Redesigning a nanobody interface, one candidate at a time

Our target is a protein often found in actinomycetes clustered with signal peptidase and/or RNaseHII.

Here is its sequence: MSAEDLENYETDMELQLYREYRDVVGLFTYVVETERRFYLANHVDLQARSADGEVYFDLTLQDAWVWDVYRSARFVKNVRVITFKDVNVEELAKSDDLELLKASDLGNDLGN

And here is the starting nanobody, numbered sequentially along its chain: QVQLQESGGGLVQAGGSLRLSCAVSGSTFSNMVLGWYRQAPGKQREFVASIFPGGTTNYRDSVKGRFTISRDNAKNTVYLQMNSLKPEDTAVYYCNAFLISRGGSSDSGEYWGQGTQVTVSS

Modelled complex:
Amino acid sequence: MSAEDLENYETDMELQLYREYRDVVGLFTYVVETERRFYLANHVDLQARSADGEVYFDLTLQDAWVWDVYRSARFVKNVRVITFKDVNVEELAKSDDLELLKASDLGNDLGN
Amino acid sequence: QVQLQESGGGLVQAGGSLRLSCAVSGSTFSNMVLGWYRQAPGKQREFVASIFPGGTTNYRDSVKGRFTISRDNAKNTVYLQMNSLKPEDTAVYYCNAFLISRGGSSDSGEYWGQGTQVTVSS
């Protein structure tokens, strides 16, 4: 397998993963980013905890979708991440906000 | 209660075709990611194909070009069209669904059918 063939294969896998994300992102409330993984989830429990004078994060997700190009099955029933690194949790826009954006875009659009 | 019922399995000669169906009841079909898995005797269950709410499909490499997954939201049914069947495709095929519900409702999560046997004779 040439270097070009390997690069194209990886690009195709990433594009397929993006298409999955695009299809389901509107059905999820939260984006969760850890050091190693990116998840979509509707249930997030993030707690700061202390052990031996150090603060760490205890993250639990249920029925999550994971951004991982090497998984064939990207839905995970339960995820638990225990980490001393940052955990980012972001709430996604709801469909009502998307309708407002669509109306604004059509009004400002140059014909597209 | 979400329920999945497979049908369409059977015995077919190598090179032949078979269409599996999975009827889904008990929740909102259009929000489900639907898929097919298979398990041969003595092996682990393996992914075959999936179809997402927006129509994106995924396939195991060994079935690409031979199998086609599709969904009919009006009939709450997902299909697996299997062409150019090989003896290696012999397995119990399971329908799978992930229901995605905002707010984390009790219905959300993974559901499985009972399985349907596909046997490909040489």
């Amino acid at each position: 397998m040439s270097a070009e063939d390997l690069e194209n294969y990886e690009t195709d896998m990433e594009l397929q993963l993006y298409r999955e994300y695009r299809d389901v992102v509107g059905l999820f409330t939260y984006v969760v980013e850890t050091e190693r993984r990116f998840y979509l989830a509707n249930h997030v429990d993030l707690q700061a905890r202390s052990a031996d004078g150090e603060v760490y994060f205890d993250l639990t997700l249920q029925d999550a979708w994971v951004w991982d190009v090497y998984r064939s099955a990207r839905f995970v029933k339960n995820v638990r991440v225990i980490t001393f690194k940052d955990v980012n949790v972001e709430e996604l826009a709801k469909s009502d906000d998307l309708e407002l954006l669509k109306a604004s875009d059509l009004g400002n659009d140059l014909g597209n | 209660q979400v329920q999945l019922q497979e049908s369409g399995g059977g015995l077919v000669q190598a090179g032949g075709s078979l269409r599996l169906s999975c009827a889904v009841s008990g929740s909102t079909f259009s929000n489900m990611v639907l898929g097919w898995y298979r398990q041969a005797p003595g092996k682990q269950r393996e992914f075959v194909a999936s179809i997402f709410p927006g129509g994106t499909t995924n396939y195991r490499d060994s079935v690409k070009g031979r199998f086609t997954i599709s969904r009919d939201n009006a009939k709450n049914t997902v299909y697996l069209q299997m062409n150019s069947l090989k003896p290696e495709d012999t397995a119990v095929y399971y329908c799978n669904a992930f229901l995605i519900s905002r707010g984390g409702s009790s219905d959300s999560g993974e559901y499985w059918g009972q399985g349907t046997q596909v046997t490909v004779s040489s």

Every structure and every effect on binding that we discuss comes from computation, not from an experiment.

We begin with P53L, in the binder's CDR2 loop, where the proline just grazes the target's D23, V24 and L27. On a quick pass, the prediction is that P53L hurts binding. The nanobody docks differently, leaving the leucine at the fringe of target D63 and K77. Perhaps the rigid proline matters more for shaping the loop than for what it touches. The starting design remains our baseline, the best design so far.

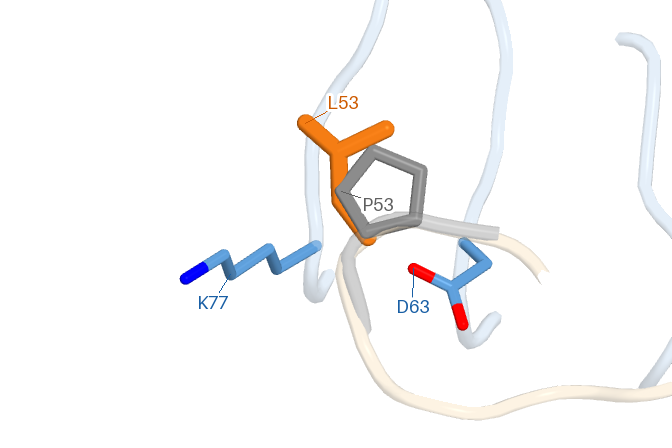
P53L near target D63 and K77, with the old binder laid onto the new pose; the old side chain is gray, the new one orange and the target's residues blue. The close-ups each come from a single predicted structure, whose polar contacts are dashed; the text goes by what most predictions agree on, which may be fewer bonds.

Now take F98Y+S101I, in CDR3. Binder F98 rests against target F75, and S101 makes a backbone hydrogen bond to target N42. There is reason to expect that this pair makes binding stronger. Both contacts survive, and new backbone bonds run from binder G103 to target T29 and N42, and from binder S108 to target K77, although binder F47 leaves target S72. The loop may be better seated, but we cannot say which replacement is responsible. Both enter the baseline.

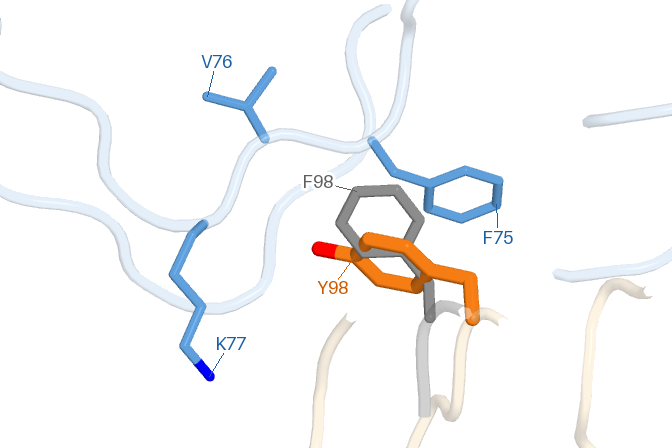
F98Y beside target F75, V76 and K77.

P53E+Y98E puts acids in place of the proline skirting target D23, V24 and L27 and the tyrosine lying on target F75. As a variant of the baseline, it is predicted to be a far weaker binder. No reliable docking emerges, so we have no new contacts to read. Plausibly, a negative charge is unwelcome near target D23, or glutamate is a poor substitute for a ring against F75.

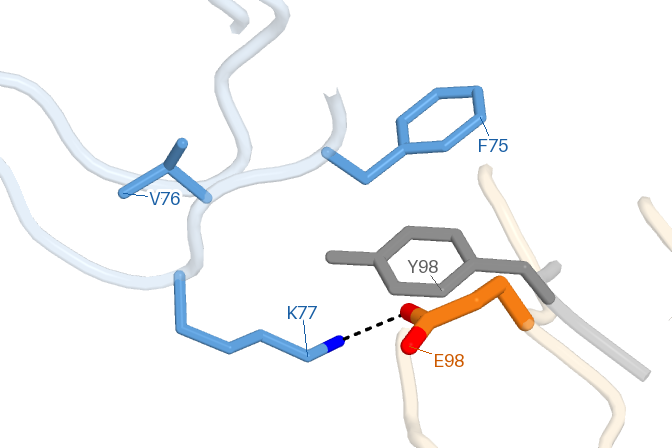
Y98E with target F75, V76 and K77.

Our next candidate is N58I+S105N. Binder N58 leans on target Q16 and hydrogen-bonds to it and to E20, while S105 only brushes target D63 and K77. Against the baseline, the pair is predicted to leave us a poorer binder. Isoleucine sits against Q16 and E20 without bonding to them, and N105 hardly reaches target H43. The lost polar contacts may be the cost, though the change at 105 could contribute too.

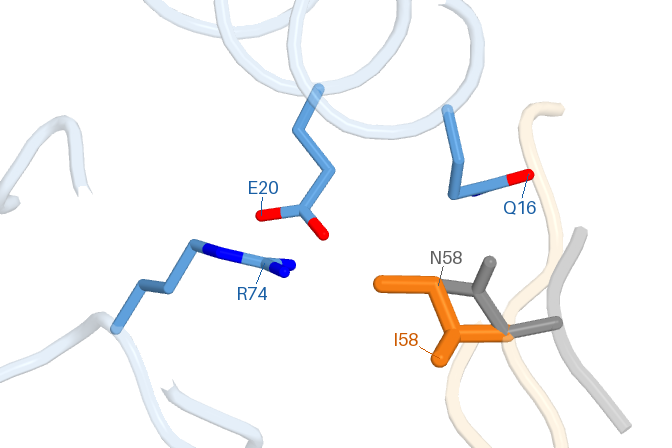
N58I among target Q16, E20 and R74.

Consider F52Y+I100F. Binder F52 lies against target E20, D23, V24 and F75, and I100 fills a hydrophobic patch made of target V24, L27, F28 and F75. At first look, the modelled pair seems binding-neutral. Y52 adds hydrogen bonds to target E20 and W65, while F100 trades target V24 for D63. Elsewhere, some contacts form and others break. A gain and a loss may be cancelling, and the baseline stays put.

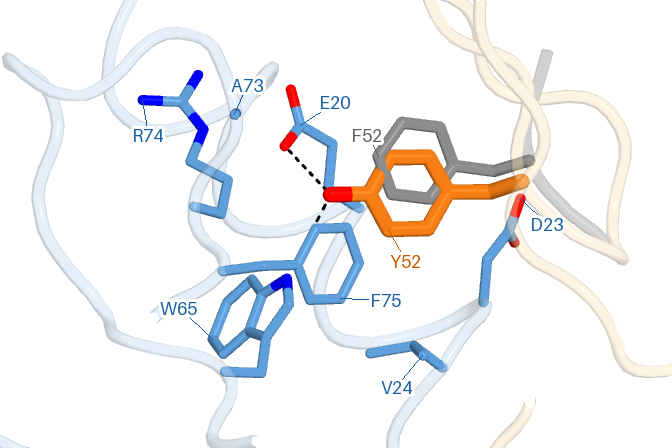
F52Y with target E20, D23, V24, W65 and F75.

N31L takes us to CDR1, where the asparagine touches target L27. We have reason to expect much weaker binding from this replacement. The leucine finds no lasting partner and the nanobody shifts. Binder G54 and G55 lose their backbone bonds to target D23, and binder I100 lets go of target V24. Pairing leucine with leucine sounds attractive, but the asparagine may be helping to position the neighbouring loops.

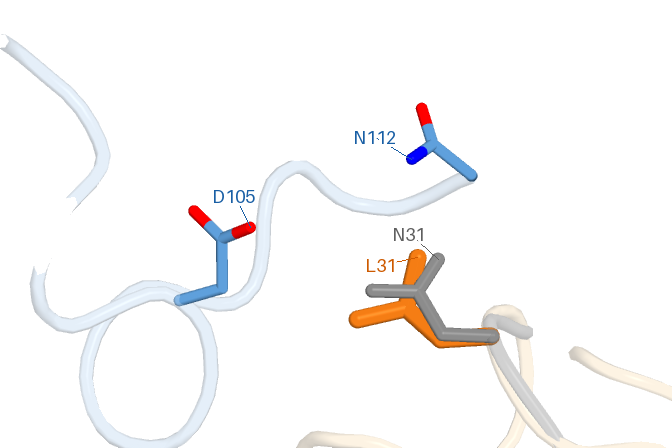
N31L with target D105 and N112, the old binder laid onto the new pose.

Next comes T56R+R102W. Binder T56 touches target R19 and bonds to D23 through both backbone and side chain. Binder R102 lies along target L27, F28 and the like-charged K94, bonding to the backbones of L27, F28 and L92. This variant is computed to bind far more weakly than the baseline, and it finds no dependable placement. Arginine probably cannot reproduce threonine's short-range bond, nor tryptophan the polar reach of arginine, but either loss might be enough.

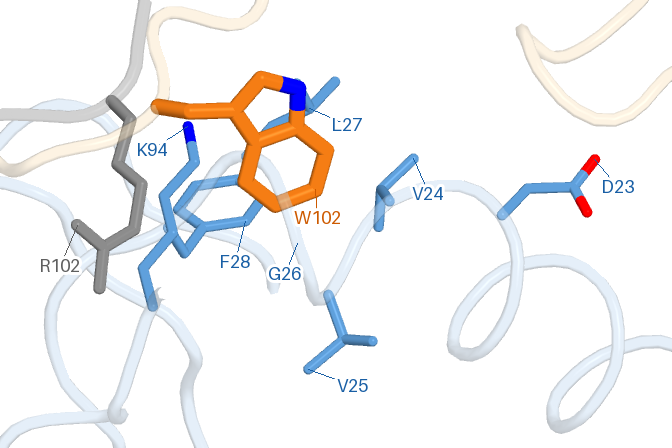
R102W laid onto the earlier design's pose, near target L27, F28 and K94.

In G54S+Y98F, we replace a glycine whose backbone bonds to target D23, and remove the hydroxyl from the ring on target F75. Set against the baseline, the pair is predicted to give a much poorer binder. Its position on the target is uncertain, so contacts cannot explain the result. Phenylalanine did sit on F75 in the starting design, which casts some suspicion on the serine or on the combination.

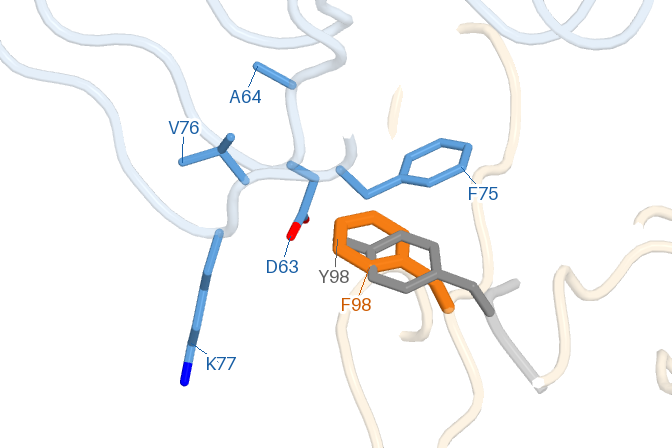
Y98F near target D63, A64, F75 and K77.

I101H+S105G alters a residue that bonds to target N42 through its backbone, and another that skims target D63 and K77. The quick reading of the prediction is that binding suffers. H101 keeps the bond, and G105 has no stable contact. Binder Y98 gains a bond to the backbone of target F75, but binder I100 and S108 lose target V24 and K77, respectively. A more flexible loop, or the loss of isoleucine's branched shape, could be unsettling CDR3.

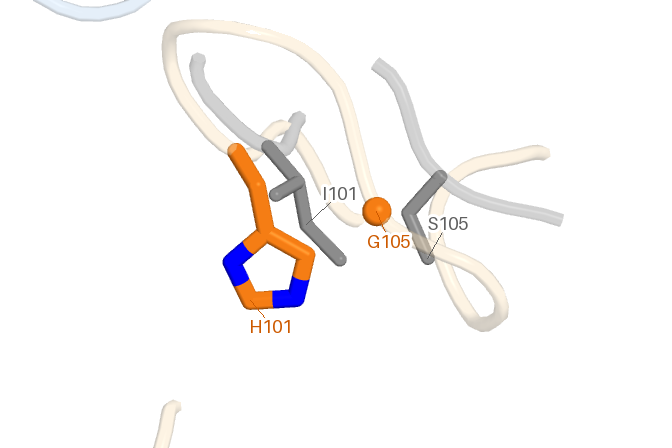
I101H+S105G, with no target residue close enough to be drawn.

Now we try F52Y alone, on the ring that meets target E20, D23, V24 and F75. There is reason to expect that it strengthens binding. The ring stays against E20, D23 and V24, and the tyrosine hydrogen-bonds to target E20 and W65. Binder framework residues F47 and D61 also pick up target S72 and Y9, respectively. The hydroxyl seems to satisfy polar groups at the edge of a greasy surface, and we can infer that I100F offset this benefit earlier. F52Y joins the baseline.

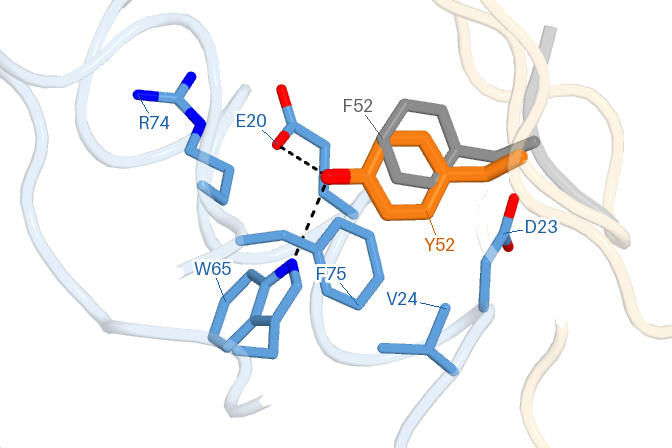
F52Y among target E20, D23, V24, W65 and F75.

With Y98N+G109D, we change the tyrosine now resting on target D63 and F75, and a glycine just within reach of D63. As a variant of the new baseline, this is a far weaker binder in the prediction. N98 still touches F75, but D109 brings its negative charge close to that of D63, and binder Y52 loses its bond to target W65. Repulsion and the missing aromatic surface are both plausible causes.

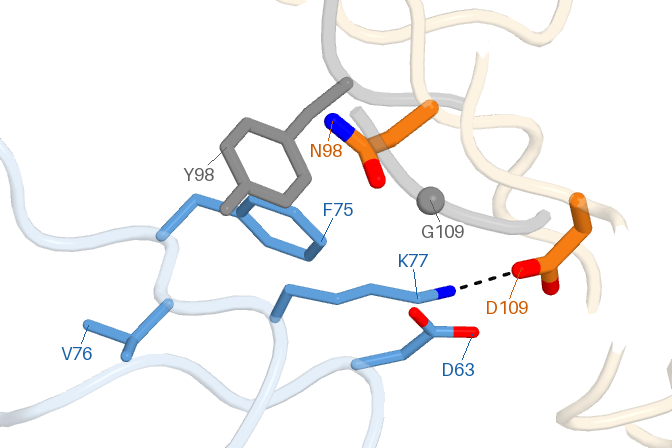
Y98N+G109D with target D63, F75, V76 and K77.

N58H+I100W enlarges the asparagine beside target Q16 and the isoleucine on target V24, L27, F28 and F75. Compared with the baseline, it is predicted to leave the nanobody a far poorer binder. There is no trustworthy arrangement to inspect. Tryptophan's double ring may be too large for that patch, but we cannot separate its effect from the histidine's.

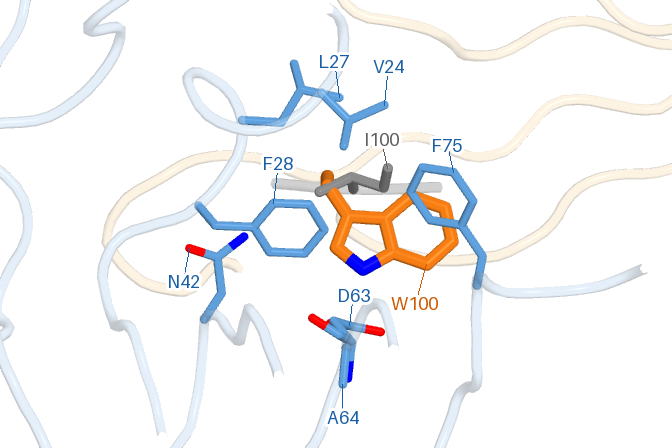
I100W near target V24, L27, F28 and F75.

Then we have N31F+T56H. Binder N31 touches target L27, while T56 contacts target R19 and E20 and hydrogen-bonds to D23. In brief, the computed pair seems to hurt binding badly. F31 now meets the target's L101, and H56 sits against target Q16 and E20, bonding to the latter. Binder positions 55 and 56 both lose their bonds to D23. As with N31L, a loosened hold on this aspartate is a likely reason.

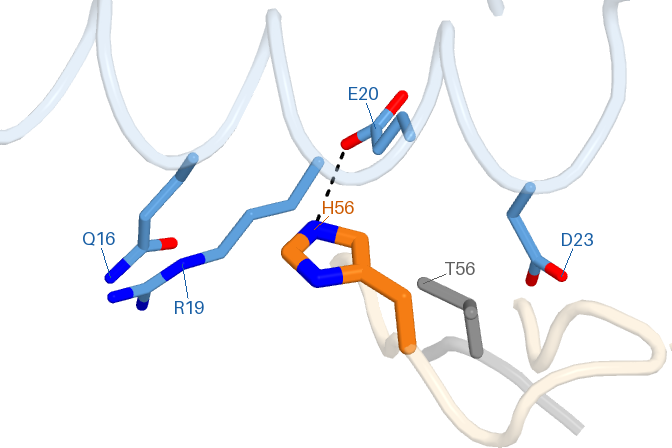
T56H with target Q16, R19, E20 and D23.

N58L replaces only the asparagine lying against target Q16. We can expect binding that is neither noticeably stronger nor weaker. Leucine keeps Q16 and reaches target S72, while binder D61 loses its bond to target Y9. In this baseline N58 makes no hydrogen bond to the target, which may be why a nonpolar residue of similar size is tolerated. We keep the asparagine.

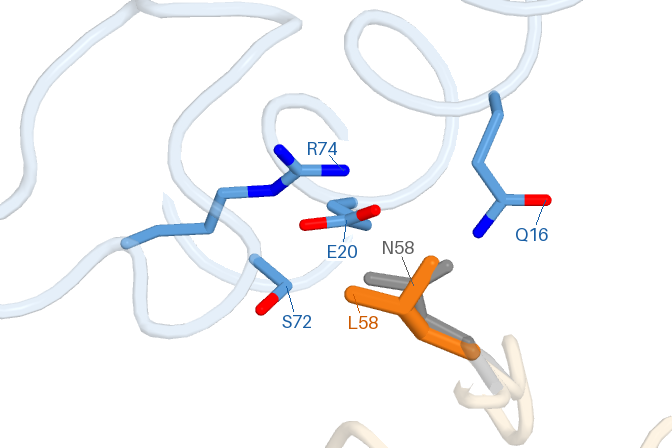
N58L beside target Q16, E20, S72 and R74.

G54R+I100Y changes the glycine bonded to target D23 and the isoleucine covering target V24, L27, F28 and F75. This variant is modelled as a stronger binder than the baseline. R54 preserves the backbone bond and also lies against D23, where a positive charge should be welcome. Y100 keeps the whole hydrophobic patch, including the V24 that phenylalanine lost, and extends to target W65. Meanwhile, target F75 gains binder E110 and loses binder V33. Either replacement could supply the benefit, and we carry both forward.

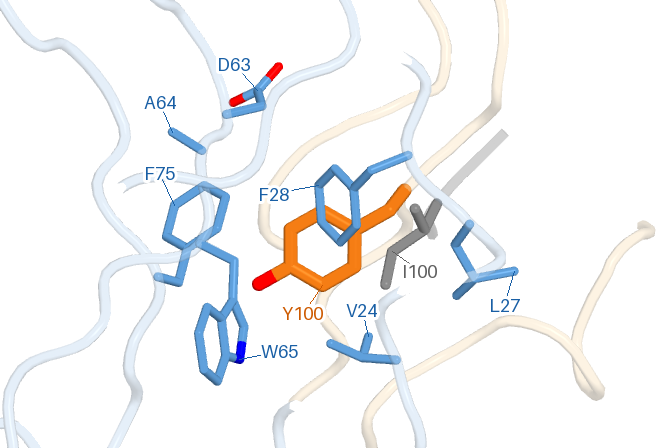
I100Y among target V24, L27, F28, W65 and F75.

Now consider N58S+G109S. In this baseline, binder N58 touches target Q16 and again bonds to E20, while G109 grazes target D63 and F75. The pair is predicted to leave us with a poorer binder. S58 keeps the E20 bond but loses Q16, and S109 gains a bond to D63. However, binder Y98 parts from target A73, Y100 from target W65, and G103 from target T29. The new bond probably does not repay the packing given up.

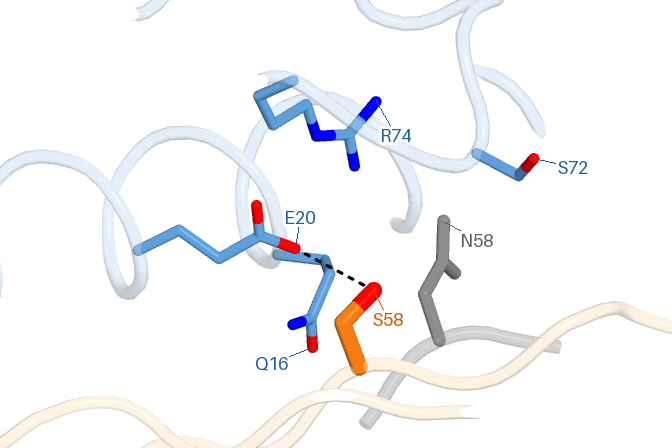
N58S with target Q16, E20, S72 and R74.

Y98M exchanges the ring resting on target A73 and F75 for a flexible, nonpolar chain. A quick pass predicts that it hurts binding severely. The nanobody finds no convincing placement. Because this replacement comes alone, it is our clearest suggestion that position 98 needs a flat aromatic ring, and that hydrophobicity is not enough.

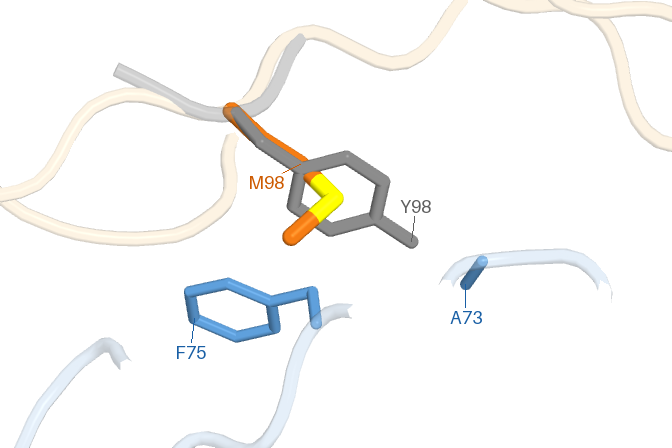
Y98M laid onto the earlier design's pose, beside target A73 and F75.

The best design overall is therefore F52Y+G54R+F98Y+I100Y+S101I, with a confidently modelled interface and far better predicted binding than the start.

Here is its sequence: QVQLQESGGGLVQAGGSLRLSCAVSGSTFSNMVLGWYRQAPGKQREFVASIYPRGTTNYRDSVKGRFTISRDNAKNTVYLQMNSLKPEDTAVYYCNAYLYIRGGSSDSGEYWGQGTQVTVSS

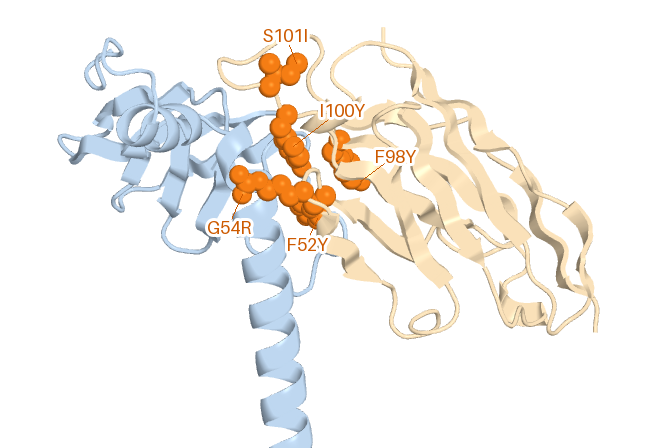
The whole final complex, with the target pale blue, the binder pale orange and the side chains that differ from the start as orange spheres.

So what does this target want? The predictions favor aromatic cover for its V24, L27, F28, W65 and F75. The binder supplies that with tyrosine at 52, whose hydroxyl reaches target E20 and W65, and tyrosines at 98 and 100. They also favor a close hold on target D23 through the backbone of binder positions 54 to 56, with a small hydroxyl-bearing threonine at 56 and arginine at 54, though that arginine is tested only alongside Y100.

Around this core, they favor keeping the binder's N31 and P53, asparagine or leucine at 58, and the I101, R102 and G103 stretch that bonds to target N42, F28 and T29. They disfavor losing the ring at 98 or putting a hydrophobic residue at 31. More tentatively, since the evidence comes from paired replacements, they argue against acids near target D23 or D63, bulky residues at binder position 56, and tryptophan at 100 or 102.